# Mutating an antibody Fv against the RimO TRAM domain

The target is the TRAM domain of ribosomal protein uS12 methylthiotransferase RimO from Alkaliphilus oremlandii: EQKVGNVYKVLIESRTKGGNYYIGRTYMDVPDMDGVVYIVNNTKENLMNTFVDCRIQRAKDYDLFGELYT

Starting heavy (HC) and light (LC) chains, each numbered sequentially: VH: EVQLVQSGAEVKKPGSSVKVSCKASGGISSESDVSWVRQAPGQGLEWMGVIIPMVDHADYAQKFQGRVTITADESTSTAYMELSSLRSEDTAVYYCAREPDDSGSSKNHYWGQGTLVTVSS VL: NFMLTQPHSVSESPGKTVTISCTRSSGSEIIRNVQWYQQRPGSAPTTVIYRTSNRPSGVPDRFSGSIDSSSNSASLTISGLKTEDEADYYCQSRDSKTRDRVFGGGTKLTVL

Predicted starting complex, target first:
Amino acid sequence: EQKVGNVYKVLIESRTKGGNYYIGRTYMDVPDMDGVVYIVNNTKENLMNTFVDCRIQRAKDYDLFGELYT
Amino acid sequence: EVQLVQSGAEVKKPGSSVKVSCKASGGISSESDVSWVRQAPGQGLEWMGVIIPMVDHADYAQKFQGRVTITADESTSTAYMELSSLRSEDTAVYYCAREPDDSGSSKNHYWGQGTLVTVSS
Amino acid sequence: NFMLTQPHSVSESPGKTVTISCTRSSGSEIIRNVQWYQQRPGSAPTTVIYRTSNRPSGVPDRFSGSIDSSSNSASLTISGLKTEDEADYYCQSRDSKTRDRVFGGGTKLTVL
């Protein structure tokens, strides 16, 4: 809830099986974070194993969902 | 209010596969992650995996990696778990369960009723 | 994966208070985000605590959950015990590395 709208630095570690999302982790202090960040994969670039800025659109259960922040 | 209703009991031979369904009577929203948990006779609960419908992604317990496939069909509000290469030790009650959330759901509505799968020759 | 250790059984009299522990046995990570499930014989589990201390609708406030970071354990506390509370209780937490959900071995609560 309080995480939505914020921008966090995320290390991308994998993709979903369909490839529509990257899966990553934040190393910033994020309250109650015990999961991963799903980031919409809408770019042609391969972002695997890079740090990206991600704007959080939704928090659910253990995980965050967002998009690349340019 | 969401209730989870699972498919009926099955008897299977070793080496075959089973596919259990779990229908959410109030609709599976993109916000409802669904876990599959099994319980062998007289044993505790064992997590098998989860489907995250919002991103169409499943994570599996390492023990079941390669034998289990978990999917969801949002158009029918149904999650599925398929376990292949069945052995006698796979005899268990298989549950679907919604991942806990702030939905206000009743304590009963997070879990399906269970599906007994018996593997015998 | 880590293990969650629960006592095999606990018992207490009606009206009293019982605490069921759930200890993370290995690794450097602090236990967090613990769920508690109740299972009566012959029935599916129900959720009595999620995210450590929250209760779903229909769970009375005499059920409470907590974490003690110093002992790396979670607790389910049931006050005002009723005979209907007799059940098996399982804790569950998440392995942050593998993302697996890990269940404790379960605790049989007897209300005498």
């Amino acid at each position: 809830e309080q995480k939505v709208g914020n921008v966090y630095k995320v290390l991308i570690e994998s993709r979903t099986k369909g490839g529509n999302y990257y899966i990553g982790r934040t190393y910033m202090d994020v309250p109650d974070m015990d999961g991963v960040v799903y980031i919409v994969n809408n770019t042609k670039e391969n972002l695997m194993n890079t740090f990206v800025d991600c704007r959080i659109q939704r928090a659910k259960d253990y995980d965050l969902f967002g998009e690349l922040y340019t | 209010e969401v209730q989870l209703v699972q498919s009926g009991a099955e008897v299977k031979k070793p080496g075959s596969s089973v596919k259990v369904s779990c229908k959410a009577s109030g609709g599976i929203s993109s916000e409802s992650d669904v876990s599959w948990v099994r319980q062998a006779p007289g044993q505790g609960l064992e997590w098998m995996g989860v489907i995250i419908p919002m991103v169409d992604h499943a994570d599996y317990a390492q023990k079941f990696q390669g034998r289990v496939t978990i999917t969801a069909d949002e158009s029918t509000s149904t999650a599925y778990m398929e376990l292949s290469s069945l052995r006698s030790e796979d005899t268990a009650v298989y549950y679907c369960a919604r991942e806990p959330d702030d939905s206000g759901s009743s304590k009963n509505h997070y879990w399906g009723q269970g599906t007994l799968v018996t593997v015998s020759s | 994966n880590f293990m969650l250790t629960q006592p095999h059984s606990v018992s207490e009299s009606p009206g009293k208070t019982v605490t069921i522990s759930c200890t993370r046995s290995s690794g450097s990570e602090i236990i967090r985000n613990v769920q508690w499930y109740q299972q009566r014989p012959g029935s599916a589990p129900t959720t009595v605590i999620y995210r450590t201390s929250n209760r779903p609708s229909g769970v009375p406030d005499r059920f409470s959950g907590s974490i003690d970071s110093s002992s790396n354990s979670a607790s389910l506390t049931i006050s005002g015990l009723k005979t209907e509370d007799e059940a098996d209780y399982y804790c569950q937490s998440r392995d942050s590395k593998t993302r697996d959900r890990v269940f404790g071995g379960g605790t049989k609560l007897t209300v005498l």

Structures and outcomes alike are computed, with a model's score standing in for laboratory measurement.

## Trial 1: HC His57 to Tyr; LC Gln35 to Val

HC His57 rests against target Thr16 and Ile23, and LC Gln35 hydrogen-bonds to target Tyr62. What follows from replacing both?

Prediction: The variant scores below the start, which remains the working design. No reliable pose emerges, but valine's side chain cannot hydrogen-bond, a possible cost.

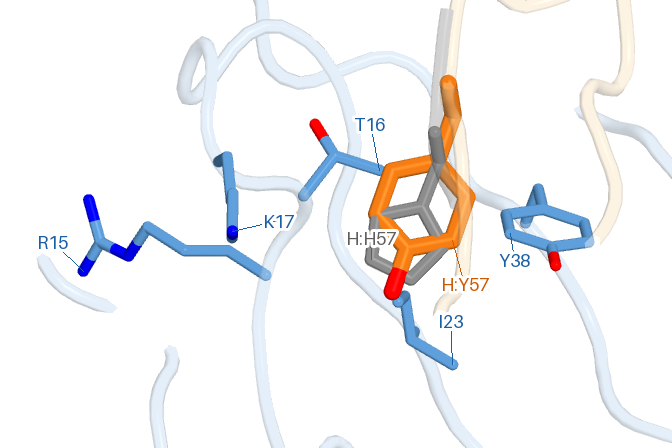
HC His57 to Tyr near target Thr16 and Ile23, with the old side chain gray, the new orange and the target blue. Throughout, dashed lines are the polar contacts of just the one model drawn; some don't hold up in repeat predictions, and the text doesn't count them.

## Trial 2: HC Glu31 to Thr, Ile52 to Ala, Asp101 to Lys; LC Arg99 to Gln

HC Glu31 salt-bridges target Arg58, HC Ile52 grazes target Tyr38, HC Asp101 lacks steady contact, and LC Arg99 meets target Val36. How do their replacements fare?

Prediction: Predicted affinity is far lower, and the pose is uncertain. Removing two acids and adding lysine may suit target Arg58 and Lys60 poorly.

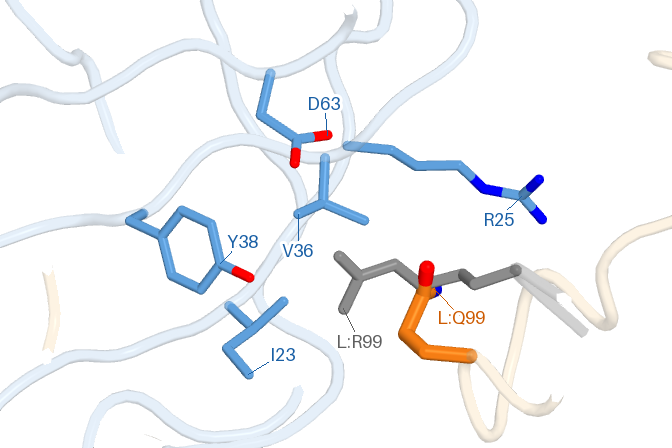
LC Arg99 to Gln near target Val36 and Tyr38.

## Trial 3: HC Val55 to Leu, His57 to Tyr; LC Arg94 to Asp

HC Val55 nestles among target Thr16, Tyr21, Tyr38 and Phe65, near HC His57. LC Arg94 contacts target Tyr62 and pairs with target Asp63. What do added bulk and a reversed charge bring?

Prediction: This variant is inferior by the score and has no dependable pose. Crowding is plausible, as is repulsion from target Asp63.

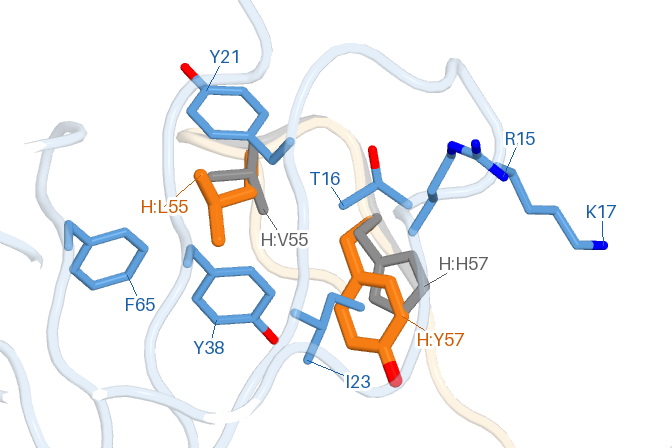
HC Val55 to Leu and His57 to Tyr, overlaid on the earlier pose near target Tyr21 and Tyr38.

## Trial 4: HC Val55 to Ala, Asp102 to Glu; LC Gln35 to Leu, Arg51 to Asn

HC Val55 occupies that aromatic patch, while HC Asp102 has no steady partner. LC Gln35 bonds to target Tyr62, and LC Arg51 pairs with target Asp61. What if all four change?

Prediction: It scores far below the working design. The model cannot place it confidently, but lost packing and polar bonds could both contribute.

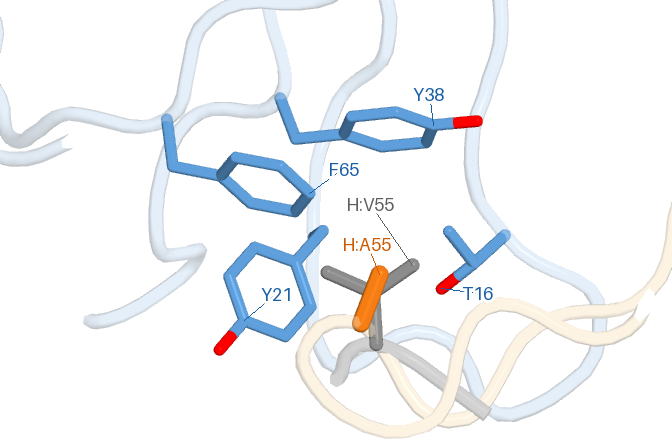
HC Val55 to Ala among target Tyr21, Tyr38 and Phe65.

## Trial 5: HC Ile52 to Phe, Met54 to Glu, Asp102 to Tyr; LC Arg32 to Lys

HC Ile52 grazes target Tyr38, HC Met54 lies against target Arg58 and Phe65, and HC Asp102 is unengaged. LC Arg32 salt-bridges target Asp34. How does this combination fare?

Prediction: Predicted affinity is higher, and this becomes the working design. HC Phe52 presses against target Asp63 and Phe65, and HC Glu54 salt-bridges target Arg58 and Lys60. HC Tyr102 lies along target Ala59 to Asp61, hydrogen-bonding at both ends, while LC Lys32 merely brushes target Met33. Charge pairing and aromatic packing probably help, though no mutation is isolated.

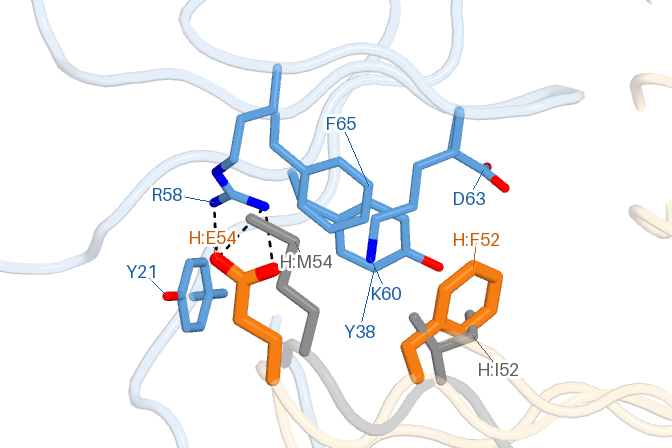
HC Met54 to Glu and Ile52 to Phe near target Arg58, Lys60 and Phe65.

## Trial 6: LC Arg51 to Thr, Gln92 to Ser, Arg101 to Leu

LC Arg51 contacts target Asp61, close to the like charge of target Lys3. LC Gln92 and Arg101 touch target Tyr62, the glutamine through hydrogen bonds too. What do shorter side chains do?

Prediction: The result is far inferior by the score, with an unsettled pose. They may no longer reach around target Asp61 and Tyr62.

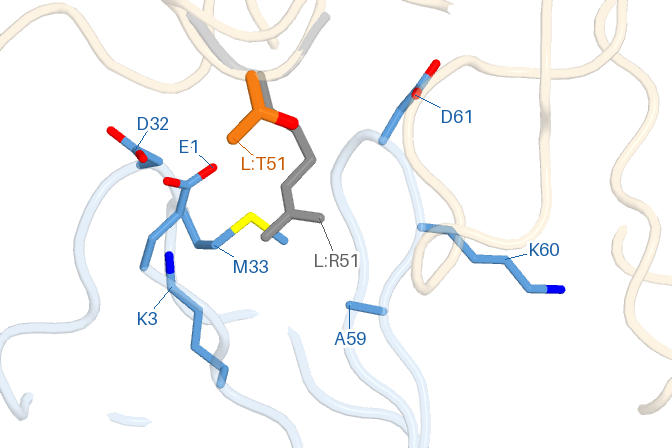
LC Arg51 to Thr, overlaid on the earlier pose near target Lys3 and Asp61.

## Trial 7: HC Ile28 to Thr, Glu31 to Asn; LC Lys97 to Ser

HC Ile28 lacks steady contact, HC Glu31 now only grazes target Lys60, and LC Lys97 brushes target Arg25. What comes of mutating these peripheral residues?

Prediction: The variant scores above the working design and replaces it. Contacts at these positions are unchanged and do not explain the gain. Elsewhere, HC Tyr102 picks up target Glu1, and LC Arg51 reaches target Met33.

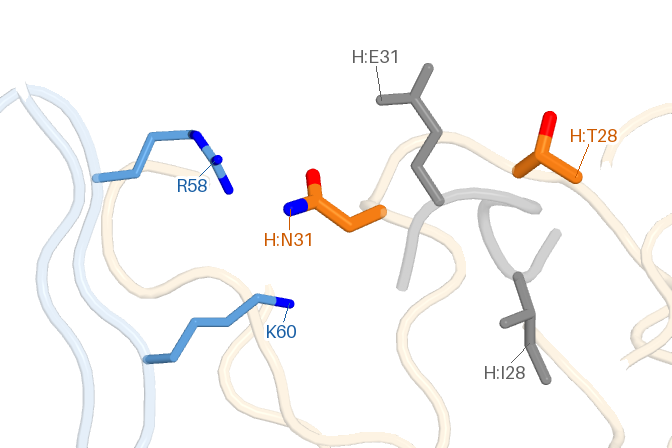
HC Glu31 to Asn and Ile28 to Thr, with target Arg58 and Lys60.

## Trial 8: HC Asp101 to Tyr, Lys107 to Tyr, His109 to Tyr

HC Asp101 now salt-bridges target Arg58, HC Lys107 grazes target Glu1, and HC His109 hydrogen-bonds to target Asp61. How do three tyrosines compare?

Prediction: Modelled affinity is much lower. Each tyrosine still touches the old partner, but the salt bridge disappears and HC Ser103 leaves target Val4. The rings may disturb the loop's fit.

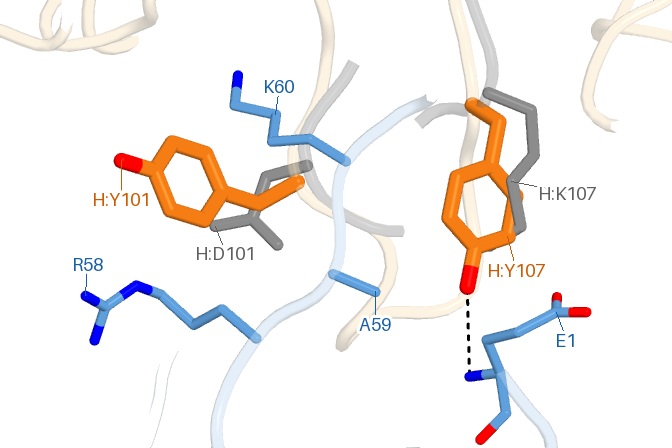
HC Asp101 to Tyr and Lys107 to Tyr near target Glu1 and Arg58.

## Trial 9: LC Tyr50 to Ile, Ser97 to Met

Framework residue LC Tyr50 skims target Glu1 and Asp61, and LC Ser97 skims target Arg25. What do nonpolar replacements do?

Prediction: The score is about level, so the working design stays. LC Ile50 has no steady contact, and LC Met97 still only brushes target Arg25, suggesting neither position contributes much directly.

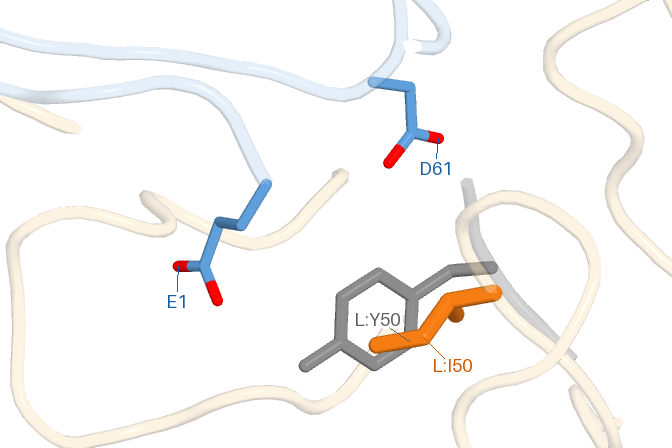
LC Tyr50 to Ile, with target Glu1 and Asp61.

## Trial 10: HC Phe52 to Tyr, Asp101 to Thr

HC Phe52 sits against target Asp63 and Phe65, and HC Asp101 pairs with target Arg58. What happens with a hydroxyl at each position?

Prediction: By the score, the variant is inferior. HC Tyr52 hydrogen-bonds to target Asp63, and HC Thr101 to target Lys60. These bonds may not repay two lost salt bridges, from HC Asp101 to target Arg58 and from LC Arg101 to target Asp63.

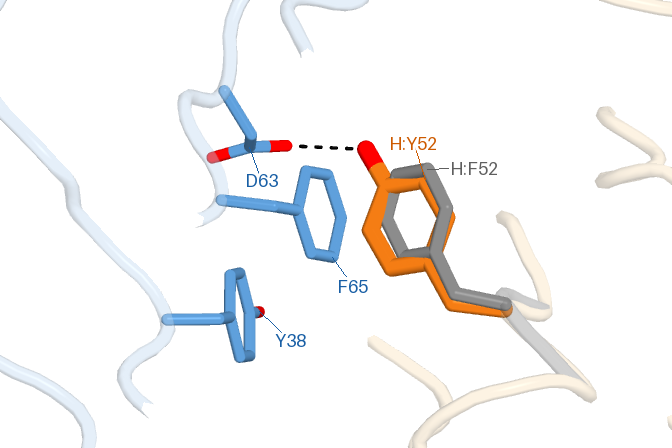
HC Phe52 to Tyr near target Tyr38, Asp63 and Phe65.

## Trial 11: HC Phe52 to Leu, Glu54 to Leu

HC Phe52 contacts target Asp63 and Phe65, while HC Glu54 salt-bridges target Arg58. How does leucine serve at both?

Prediction: Expected affinity is far lower. Both leucines touch target Phe65, but HC Leu54 meets target Arg58 without balancing its charge. Hydrophobic contact alone seems a poor substitute for the ring and acid.

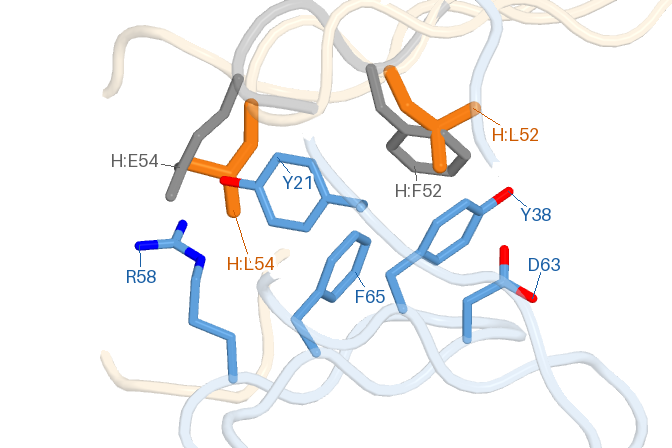
HC Phe52 to Leu and Glu54 to Leu near target Arg58 and Phe65.

## Trial 12: HC Tyr102 to Phe; LC Arg51 to Ser, Asn54 to Thr

HC Tyr102 hydrogen-bonds to target Asp61, LC Arg51 contacts target Met33 and Asp61, and LC Asn54 grazes target Glu1. What does trimming them do?

Prediction: The trimmed variant scores below the working design. HC Phe102 keeps the backbone bond to target Ala59, but neither it nor LC Ser51 holds target Asp61, a likely cost. LC Thr54 makes no steady contact.

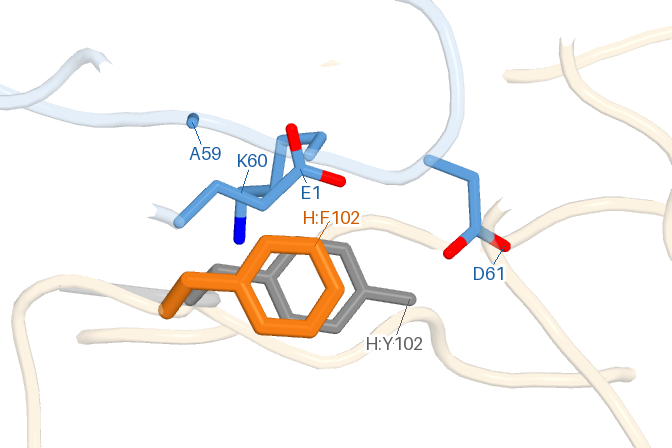
HC Tyr102 to Phe beside target Ala59, Lys60 and Asp61.

## Trial 13: HC Asn31 to Val, Glu54 to Ile, Tyr102 to Ala; LC Ser96 to Ala

HC Asn31 grazes target Lys60, HC Glu54 pairs with target Arg58, and HC Tyr102 covers target Ala59 to Asp61. LC Ser96 has a backbone hydrogen bond with target Arg25. What if all become nonpolar?

Prediction: Predicted affinity drops sharply. HC Ile54 and Ala102 only skim the target, HC Val31 disengages, and LC Ala96 meets target Asp34. Losing the salt bridge and the tyrosine's contacts probably dominates.

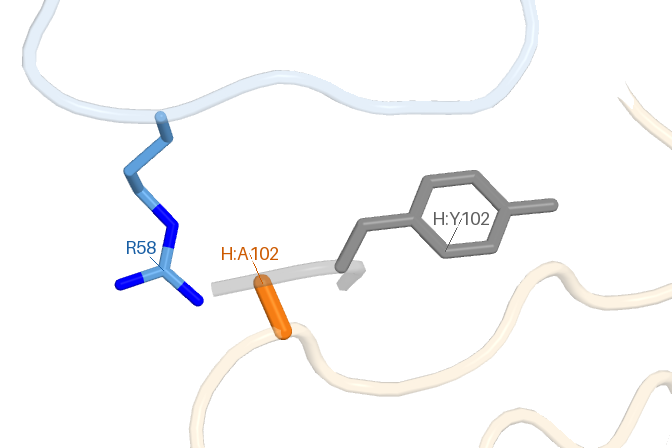
HC Tyr102 to Ala near target Arg58, with the old binder overlaid on the new pose.

## Trial 14: HC Asn31 to Val, Asp33 to Glu; LC Tyr50 to Phe, Arg101 to Lys

HC Asp33 salt-bridges target Lys60, and LC Arg101 contacts target Tyr62 and pairs with target Asp63. HC Asn31 and LC Tyr50 touch only lightly. How do these charge-preserving mutations fare?

Prediction: They score far below the working design and yield no trustworthy pose. The salt bridges may depend on side-chain length and shape as well as charge.

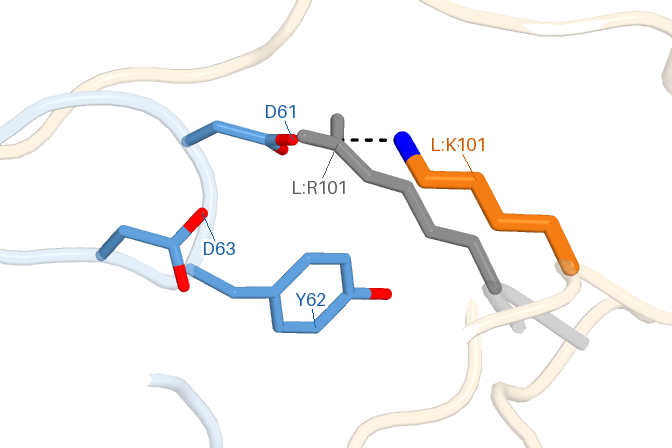
LC Arg101 to Lys near target Tyr62 and Asp63.

## Trial 15: HC Asn31 to Thr, Tyr102 to Arg; LC Arg51 to Lys, Ser96 to Phe

HC Asn31 and Tyr102 border target Lys60, LC Arg51 contacts target Met33 and Asp61, and LC Ser96 bonds with target Arg25. What does this set do?

Prediction: Computed affinity is far lower, with the placement unresolved. Arginine near target Arg58 and Lys60 could be repelled, and phenylalanine could crowd its site.

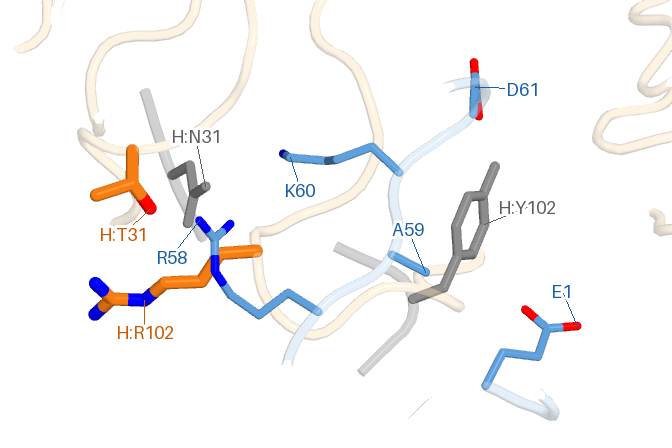
HC Tyr102 to Arg and Asn31 to Thr, overlaid on the earlier pose near target Arg58 and Lys60.

## Trial 16: HC Ala58 to Thr; LC Arg94 to Asn

HC Ala58 has no steady contact. LC Arg94 salt-bridges target Asp34 and Asp63 and touches target Val36 and Tyr62. What do two neutral polar replacements bring?

Prediction: The variant is superior by the score and is carried forward. LC Asn94 hydrogen-bonds to the backbone of target Asp34 and still touches target Tyr62, while HC Thr58 remains unengaged. HC Ser30 and Pro100 gain backbone hydrogen bonds with target Arg58 and Lys60, respectively, so an adjusted fit may outweigh the lost salt bridges.

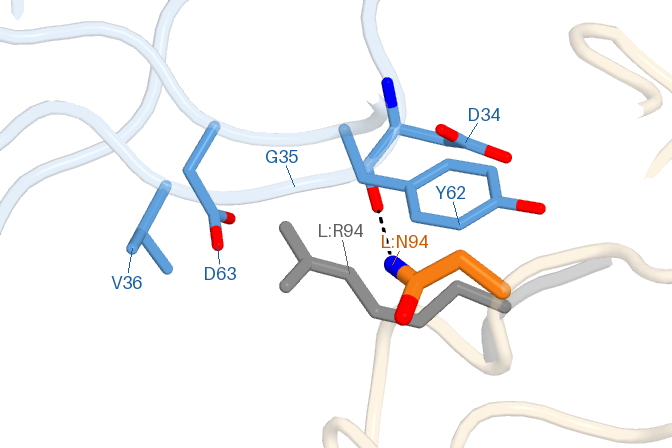
LC Arg94 to Asn near target Asp34 and Tyr62.

## The resulting design and what the target wants

The best design combines trials 5, 7 and 16, scores far above the start and has a confidently predicted interface: VH: EVQLVQSGAEVKKPGSSVKVSCKASGGTSSNSDVSWVRQAPGQGLEWMGVIFPEVDHTDYAQKFQGRVTITADESTSTAYMELSSLRSEDTAVYYCAREPDYSGSSKNHYWGQGTLVTVSS VL: NFMLTQPHSVSESPGKTVTISCTRSSGSEIIKNVQWYQQRPGSAPTTVIYRTSNRPSGVPDRFSGSIDSSSNSASLTISGLKTEDEADYYCQSNDSSTRDRVFGGGTKLTVL

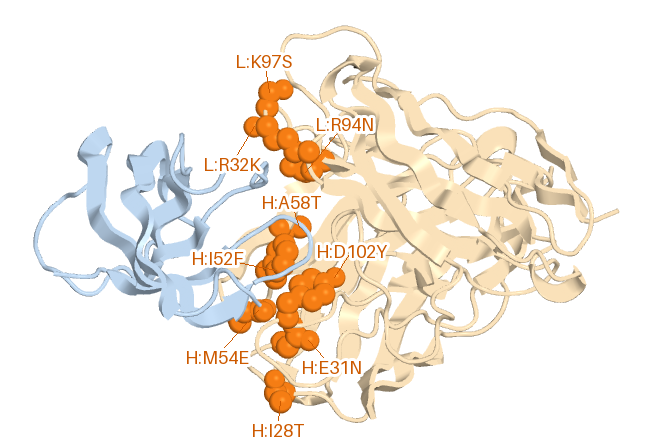
The final complex, with the target pale blue, the binder pale orange and mutated side chains as orange spheres.

The predictions favor a binder that surrounds target Arg58 to Phe65, although mutations come in groups and individual roles are inferred. Acids at HC 33 and 54 pair with target Lys60 and Arg58, and HC Asp101 adjoins that arginine. HC Tyr102 supplies a ring for packing and a hydroxyl for target Asp61. HC Phe52, Val55 and His57 cover the target's aromatic patch.

LC Gln35, Gln92, Asn94 and Arg101 enclose target Tyr62 with polar side chains, the arginine also pairing with target Asp63.

The predictions disfavor combinations that make HC 54 or LC 35 nonpolar, resize HC Val55, put an acid at LC 94, or replace HC Asp101, HC Tyr102, LC Arg51 or LC Arg101. Even charge-preserving swaps at the salt bridges look risky.